A nanobody against a tapeworm fatty-acid binding protein

The starting design is a 112-residue nanobody that lies across several strands and a neighbouring loop of its target, a cytosolic fatty-acid binding protein domain from Cyclophyllidea, an order of tapeworms.

Target sequence: MDGFLGTWKMVSSEGFDQVMIRLGVDYLTRKTGNAIKPVIKIERHPDLPDTFTLQTINTFRSTLVQFKLGEPFLETTVDGRKVKTVITLEKSEHGGSWILRQCQVGDKVADIERRLVGSNEMHVVRSQ

Starting nanobody: EVQLVESGGGLVQAGGSLRLSCVASGITFGLYLQAWYRQPPGNERDWVATINPYFTFSADSVKGRFTVSRDNAKNTLYLQMNSLEPEDTATYYCWDSRHNIWGQGTLVTVSS

In silico complex, binder last:
């Protein structure tokens, strides 16, 4: 987890267009919102052992989840889905780099992969 | 058809050990995660342990006593339970995240 702690700019994202459409974000706003890249904050909880927070902040919304690695928790996603979520660390198949994976299990399963790029940037891929 | 089947439960004395198995059919575990849960009599289903290809994670109540593992060649998830206590009495379930499916459960009873 230590390598993921900090404040990250999302330099690229994939698979989020359908979520934005469900939120009623129009085409021009989606394009403008991508030009103002979201901020991702990952922090250690100040009081709870082995506990972390994951915060995503963009122009329209801010989300926050509190978690321990590998321990399932209930989450309401930004687009209103109620899911069981597990966050884990993984090693990338192709390069030995680390992936922070958020697995959201509801009516459908969604995976969010977060990879560090450079010193303060993050690549985020959502698949469903 | 995708299916999970638990086995290895039974009656055991406090301080004893059991190894539970969960055999998957119709799927492979692959790069996805699986978990063990347990439901004590009259209570909600509680998380026990999680495994992915690289790491294992355990609830504080079982850390150091229970070990989750898996054998991809046998398509089987295991839970090694040592130093069993009466409060470990529960029906134990395996869960596969990829398909959001549960096994039928296997009962573990720990007598004092």
């Amino acid at each position: 987890m230590d390598g993921f702690l900090g404040t990250w700019k999302m330099v690229s994202s994939e698979g989020f267009d359908q979520v934005m459409i469900r939120l009623g974000v129009d085409y021009l706003t989606r394009k403008t919102g991508n030009a103002i890249k979201p901020v991702i904050k990952i922090e250690r909880h100040p009081d709870l052992p082995d506990t972390f927070t994951l915060q995503t902040i963009n122009t329209f919304r801010s989300t926050l989840v509190q978690f321990k690695l590998g321990e399932p928790f209930l989450e309401t996603t930004v687009d209103g889905r109620k899911v069981k979520t597990v966050i884990t660390l993984e090693k990338s198949e192709h390069g030995g780099s680390w992936i922070l994976r958020q697995c959201q299990v509801g009516d459908k399963v969604a995976d969010i992969e977060r990879r560090l790029v450079g010193s303060n940037e993050m690549h985020v891929v959502r698949s469903q | 058809e995708v299916q999970l089947v638990e086995s290895g439960g039974g009656l055991v004395q406090a301080g004893g050990s059991l190894r539970l198995s969960c055999v998957a059919s119709g799927i492979t575990f692959g790069l996805y995660l699986q978990a063990w849960y347990r439901q004590p009599p009259g209570n909600e289903r509680d998380w026990v342990a999680t495994i992915n290809p690289y790491f294992t994670f355990s609830a504080d109540s079982v850390k150091g006593r229970f070990t989750v593992s898996r054998d991809n060649a046998k398509n089987t998830l295991y839970l090694q339970m040592n130093s069993l206590e009466p409060e470990d009495t529960a029906t134990y379930y395996c869960w596969d995240s990829r398909h959001n499916i549960w096994g039928q459960g296997t009962l573990v009873t720990v007598s004092s």

Residues are numbered sequentially along each chain, not by an antibody scheme. In the binder's CDR2, Thr50 hydrogen-bonds to the backbone of target Gly70 and Asn52 to target Thr88, while Tyr54, Phe55 and Phe57 rest on the target's Leu69, Gly70, Thr88 to Lys91 and Trp98. The binder's framework Trp47 covers the target loop from Gly70 to Pro72. From CDR1, Leu33 touches target Val86, and from CDR3, Trp95 meets target Lys84 and Val105, with Asn100 also on Val105.

All structures here are models, and the outcomes are computed from them rather than measured. Each variant is built on and compared with the baseline, the best design up to that point. Substitutions always refer to the binder.

The first substitution is Phe57Tyr, at a CDR2 ring that lies against target Leu69, Gly70 and Thr88. It is predicted to stabilize the complex greatly, and it becomes the baseline. Tyrosine keeps those contacts and adds a hydrogen bond to the backbone of target Leu89. The likely benefit is that the hydroxyl finds a polar partner without the ring giving up its packing.

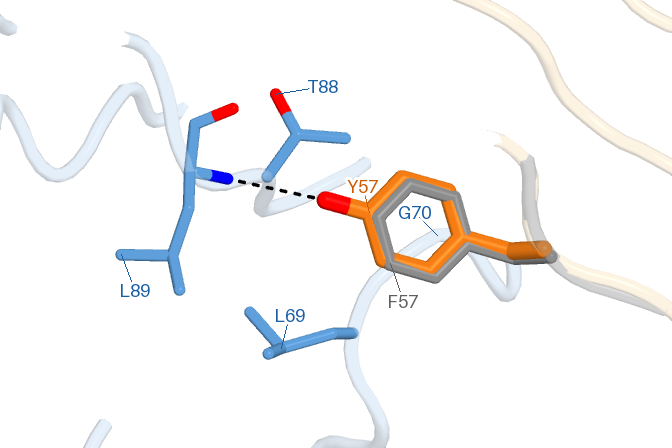
Phe57Tyr beside target Leu69, Gly70, Thr88 and Leu89, with the old side chain in gray, the new one in orange and target residues in blue. In every panel, a dashed line is a polar contact in that particular model; a bond that most other predictions lack is treated as absent in the text.

Asn52Asp changes a CDR2 amide that, in the new baseline, also hydrogen-bonds to the backbone of target Leu89. By the model, this variant is far less likely to bind, and it has no reliable docked position. Aspartate is nearly the same shape as asparagine, but it cannot donate a hydrogen bond and it brings a negative charge near target Glu90. Either could account for the loss. Asn52 stays.

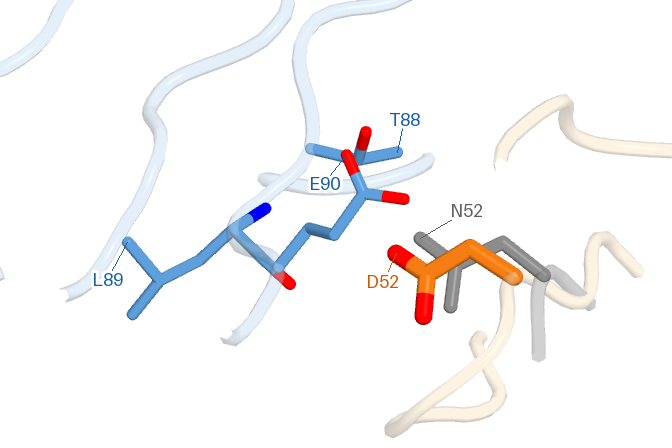
Asn52Asp with target Thr88, Leu89 and Glu90.

Phe55Tyr adds a hydroxyl to the CDR2 ring that sits on target Leu89 and Trp98. The variant performs about the same in silico and is not kept. Tyrosine touches the same residues, while elsewhere binder Trp95 loses a contact it had picked up with target Val86. Here the hydroxyl gains no hydrogen bond to the target, which may be why it adds nothing.

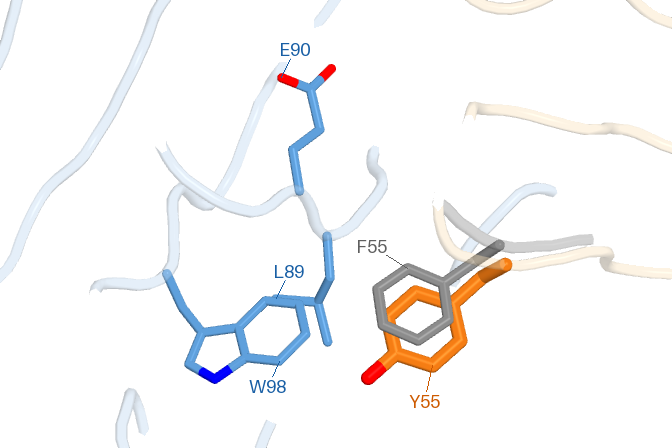
Phe55Tyr with target Leu89, Glu90 and Trp98.

Tyr57Leu puts a branched aliphatic chain in place of the ring that covers target Leu69, Gly70 and Thr88 and bonds to the Leu89 backbone. It is predicted to destabilize the complex severely, and Tyr57 is retained. The model cannot settle on a placement for this binder. Leucine is still hydrophobic, but it probably lacks the reach and flat face that the site needs, and it has no hydroxyl.

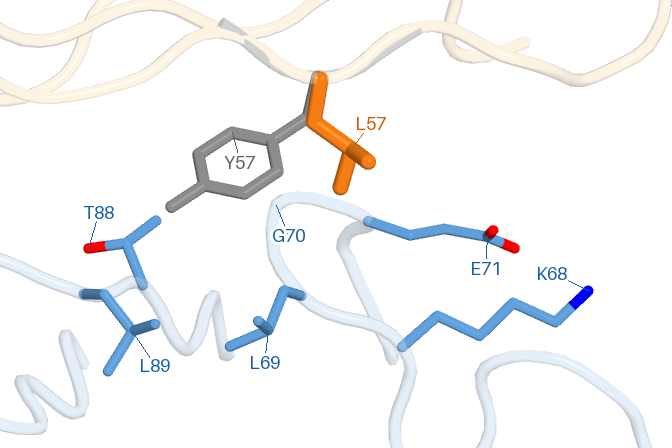
Tyr57Leu laid onto the earlier design's pose, with target Lys68 to Glu71, Thr88 and Leu89.

Tyr54Phe/Tyr57Phe removes the hydroxyl from both CDR2 tyrosines. In the baseline, Tyr54 lies along target Glu90 and Lys91 and bonds to the Lys91 backbone, while Tyr57 bonds to the Leu89 backbone. The pair underperforms in silico and is dropped. Both rings keep their packing, but both hydrogen bonds disappear. Given the earlier comparison of phenylalanine and tyrosine at 57, that reversal could explain the decline by itself, so the worth of the Tyr54 hydroxyl remains open.

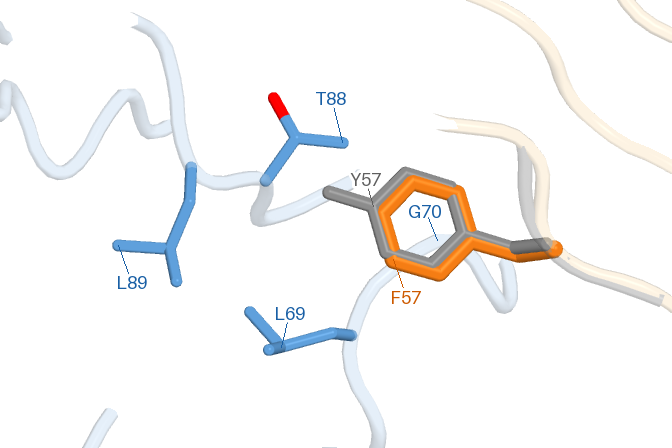
The Tyr57Phe substitution with target Leu69, Gly70, Thr88 and Leu89.

In CDR3, Trp95Gln replaces an indole that spans target Lys84, Val86 and Val105. The model makes this variant less likely to bind, so tryptophan stays. Glutamine holds no lasting contact with the target. The valines and the aliphatic stem of the lysine present a largely nonpolar surface, which a smaller, polar side chain presumably covers poorly.

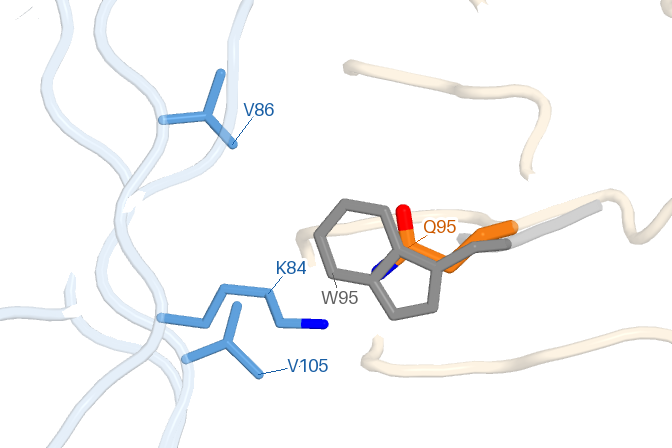
Trp95Gln with target Lys84, Val86 and Val105.

Tyr57Trp enlarges the ring that rests on target Leu69, Gly70 and Thr88 and bonds to the Leu89 backbone. It underperforms badly in silico, yielding no dependable model of the complex, and is set aside. Aromatic character alone is evidently not enough. The indole may be too broad for the space, and its NH is unlikely to stand where the tyrosine hydroxyl does. Taken with phenylalanine and leucine, this suggests a site that wants a six-membered ring, preferably with a polar tip.

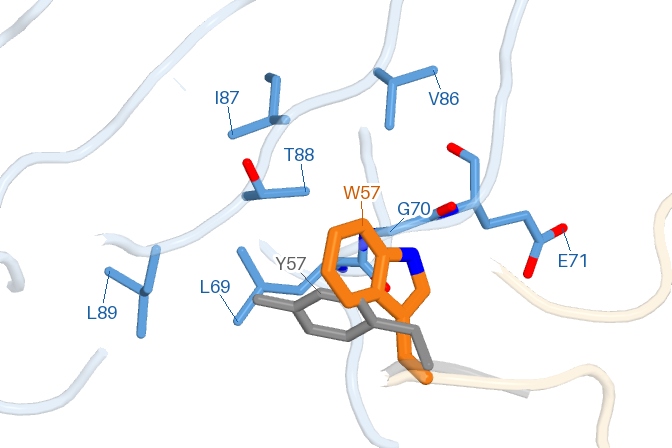
Tyr57Trp laid onto the earlier design's pose, with target Leu69 to Glu71 and Val86 to Leu89.

Leu31Tyr alters a CDR1 residue that only grazes target Glu90. Predicted stability is essentially unchanged, and the baseline stands. The tyrosine does reach target Glu93 and forms a hydrogen bond with it. A bond to a loop at the rim of the interface may simply be worth little, since both partners could otherwise bond to water.

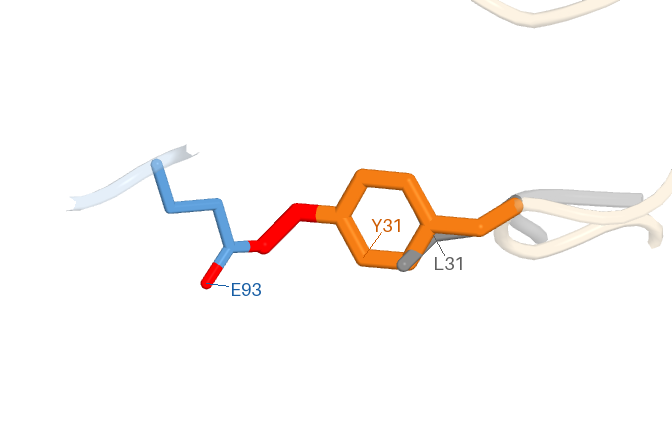
Leu31Tyr with target Glu93.

Ser97Ile changes a small polar CDR3 residue that makes only glancing contact with target Cys103, Val105 and Val109. The variant is more likely to bind, by the model, and becomes the baseline. Isoleucine settles against target Val86 and Cys103, while binder Leu33 and Trp95 lose their contacts with Val86. The gain probably comes from covering a nonpolar patch that serine is too small and too polar to exploit.

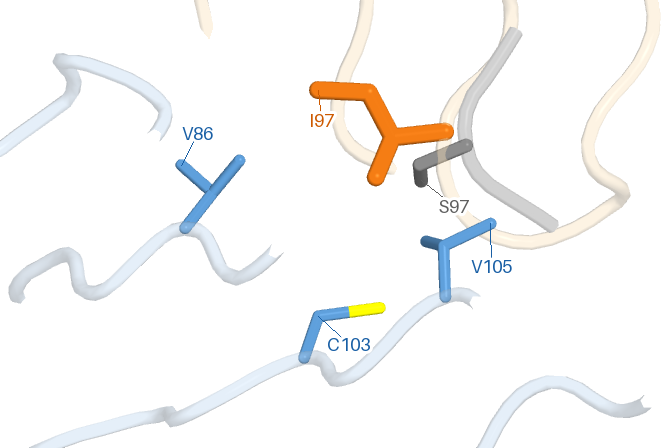
Ser97Ile with target Val86, Cys103 and Val105.

Thr50Ile acts on the CDR2 residue that sits against target Gly70 and hydrogen-bonds to its backbone. The predicted destabilization is large, with no convincing bound arrangement, and Thr50 is kept. Isoleucine preserves the branched shape but trades the hydroxyl for an ethyl group. Glycine leaves its backbone open to close approach, so the substitution likely removes a polar partner and crowds a tight spot at once.

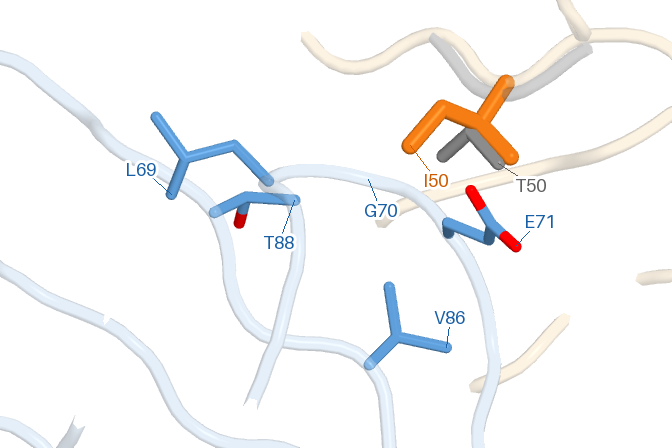
Thr50Ile laid onto the earlier design's pose, with target Leu69 to Glu71, Val86 and Thr88.

Leu31Arg/Leu33Asn makes two CDR1 leucines polar. At this stage Leu31 has no persistent target contact, and Leu33 leans on target Thr88. The pair outperforms the baseline in silico and replaces it. Arg31 forms salt bridges with target Glu90 and Glu93, although it also comes near the like charges of target Arg101 and Arg115. Asn33 stays against Thr88 and now hydrogen-bonds to it. Elsewhere, binder Tyr32 gains contact with target Arg101, and binder Arg98 with target Asp111. Both new side chains plausibly suit this polar surface better than leucine, but this variant cannot divide the credit between them.

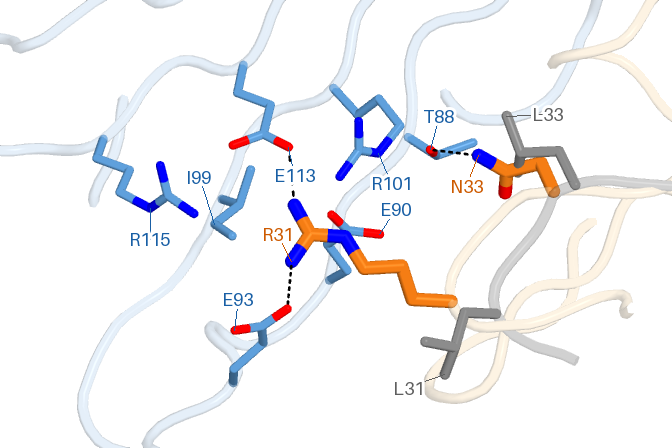
Leu31Arg/Leu33Asn with target Thr88, Glu90, Glu93, Ile99, Arg101, Glu113 and Arg115.

Arg98Phe swaps out the CDR3 arginine that now lies against target Asp111. It is predicted to destabilize the complex and is not carried forward. Phenylalanine still touches Asp111, but binder Tyr32 loses its contact with target Arg101. Although the baseline shows no salt bridge at this position, a positive side chain is probably a better neighbour for a carboxylate than a nonpolar ring is.

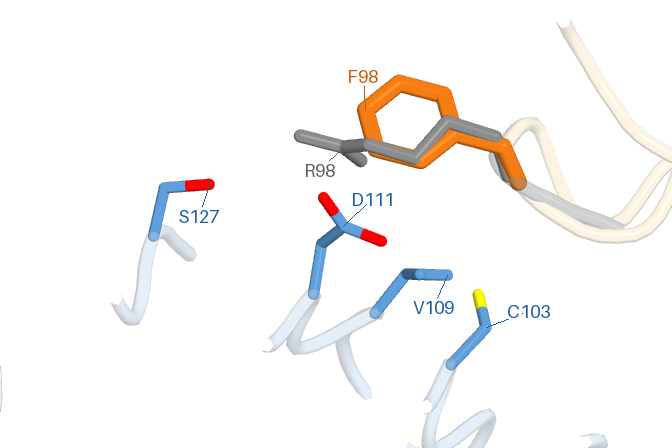
Arg98Phe with target Cys103, Val109, Asp111 and Ser127.

Phe55Leu removes the aromatic ring from the contact with target Leu89 and Trp98. By the model, the variant is about as likely to bind as the baseline, which keeps Phe55. Leucine reaches the same target residues. Since phenylalanine, tyrosine and leucine all serve, this patch appears to ask for hydrophobic cover without much regard to shape.

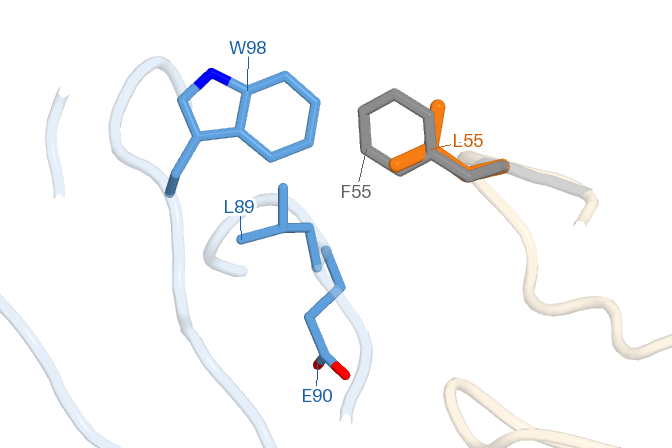
Phe55Leu with target Leu89, Glu90 and Trp98.

Tyr57Leu comes up again, now alongside Arg31, Asn33 and Ile97, with the tyrosine still on target Leu69, Gly70 and Thr88 and bonded to the Leu89 backbone. The variant is far less likely to bind, by the model, and is discarded. Once more no trustworthy placement emerges. The contacts gained in CDR1 and CDR3 apparently cannot make up for losing this ring and its hydroxyl.

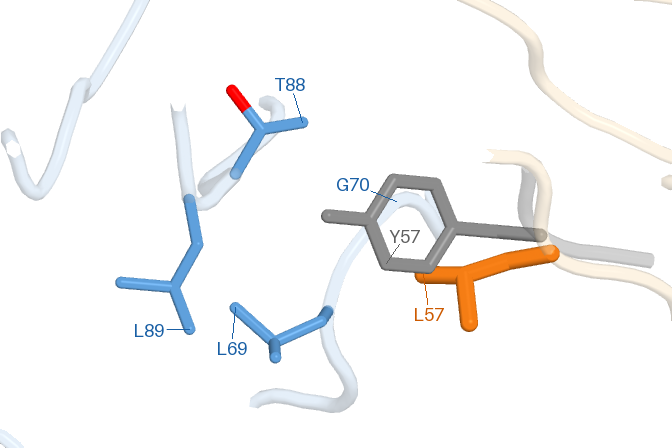
Tyr57Leu with target Leu69, Gly70, Thr88 and Leu89.

Ile97Val trims one carbon from the side chain that rests on target Val86 and Cys103. It performs on a par with the baseline in silico, and isoleucine remains. Valine keeps both contacts, suggesting that the advantage over serine lies in having a branched nonpolar group here and owes little to the extra length.

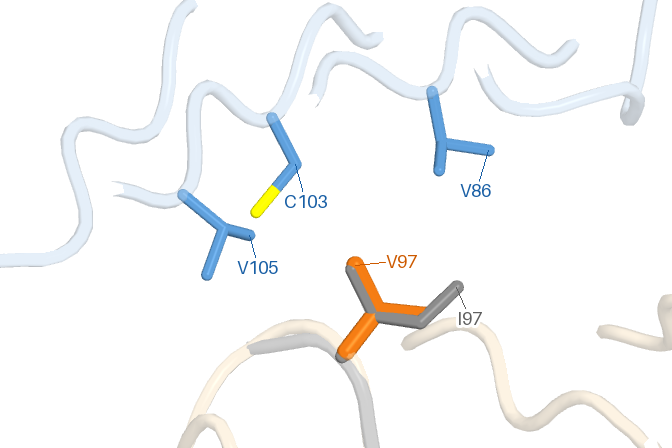
Ile97Val with target Val86, Cys103 and Val105.

Asn52Gln lengthens the amide that bonds to the backbone of target Leu89. The variant underperforms in silico, so Asn52 is retained. Glutamine keeps the hydrogen bond and even adds contact with target Glu90, but CDR1 suffers: Arg31 loses its salt bridge to target Glu93, Tyr32 its contact with target Arg101, and Asn33 its packing against target Thr88. Fitting in the longer chain may nudge the binder out of position. With the aspartate result, this implies that both the amide and its length matter.

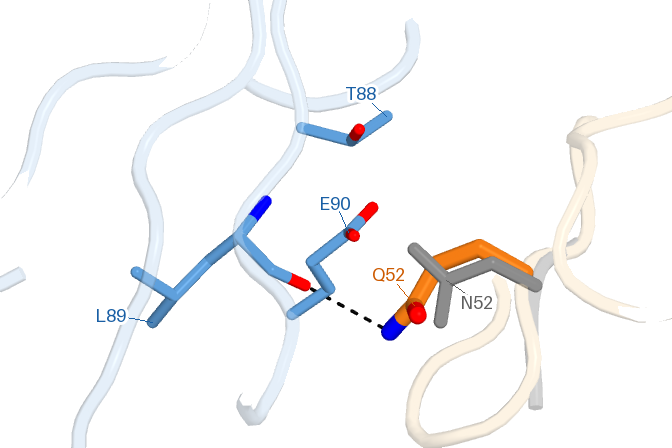
Asn52Gln with target Thr88, Leu89 and Glu90.

Asn33Gly deletes the CDR1 side chain that touches and hydrogen-bonds to target Thr88. The computed likelihood of binding hardly moves, and Asn33 stays. Glycine makes no consistent contact with the target, so the Thr88 hydrogen bond looks dispensable. That points toward Arg31 as the more useful half of the earlier pair, although removing Leu33 could itself have helped, and arginine is not tested with that leucine in place.

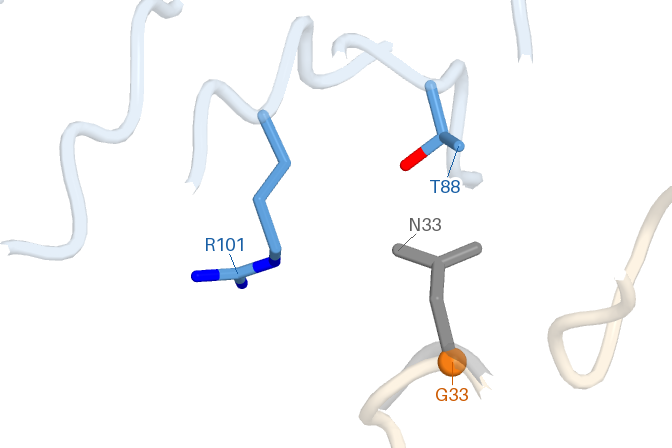
Asn33Gly with target Thr88 and Arg101.

Tyr32Gln replaces the CDR1 ring that lies against target Arg101. It is predicted neither to stabilize nor to destabilize the complex appreciably, and the baseline is unchanged. Glutamine only brushes Arg101, so the ring's contact seems to contribute little. Its loss is therefore unlikely to be the main reason that Arg98Phe and Asn52Gln fall behind.

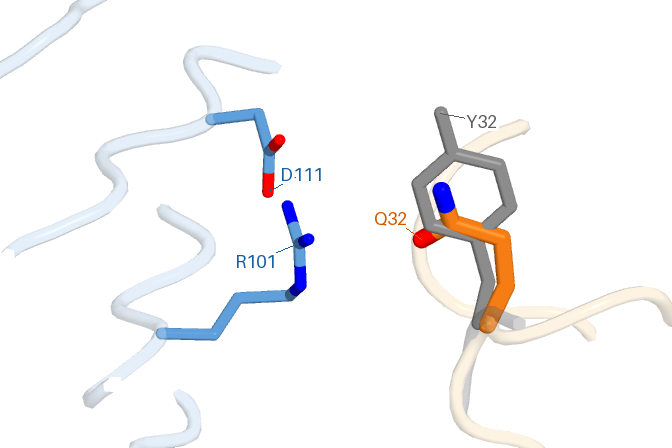
Tyr32Gln with target Arg101 and Asp111.

The best design overall carries Leu31Arg/Leu33Asn/Phe57Tyr/Ser97Ile. It far outperforms the starting nanobody in silico, and its interface is modelled with confidence.

Final nanobody: EVQLVESGGGLVQAGGSLRLSCVASGITFGRYNQAWYRQPPGNERDWVATINPYFTYSADSVKGRFTVSRDNAKNTLYLQMNSLEPEDTATYYCWDIRHNIWGQGTLVTVSS

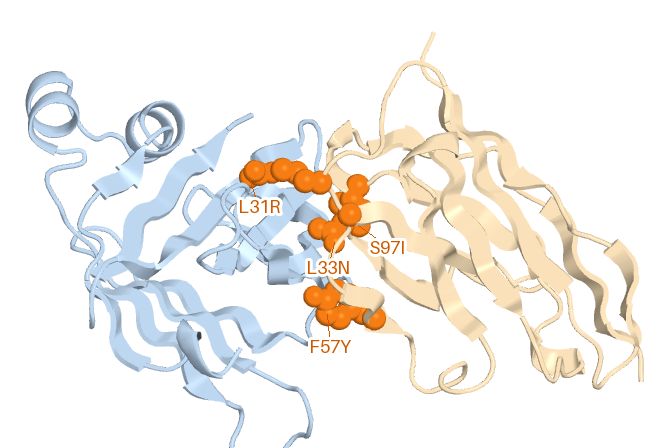
The whole final complex, with the target in pale blue, the binder in pale orange and the side chains that differ from the start as orange spheres.

For this target, the predictions favor a closely fitted CDR2 that bonds to exposed backbone at target Gly70 and Leu89. That means tyrosine at binder position 57, the small hydroxyl-bearing threonine at 50 and the short neutral amide of asparagine at 52. In CDR3 they favor nonpolar cover for target Val86, Cys103 and Val105, with tryptophan at 95 and isoleucine or valine at 97. Arginine is preferred to phenylalanine at 98, beside target Asp111, and arginine probably helps at 31, facing target Glu90 and Glu93. There is more freedom at 55, where each hydrophobic side chain tried serves, and at 32 and 33, whose contacts can be given up.

The substitutions to avoid, by the model, are leucine or tryptophan at 57, a bulkier nonpolar residue at 50, an acidic or longer one at 52, and a smaller polar one at 95. An extra hydrogen bond is not automatically a gain: those that appear to count here pair a well-fitted side chain with the target's backbone in the core of the interface.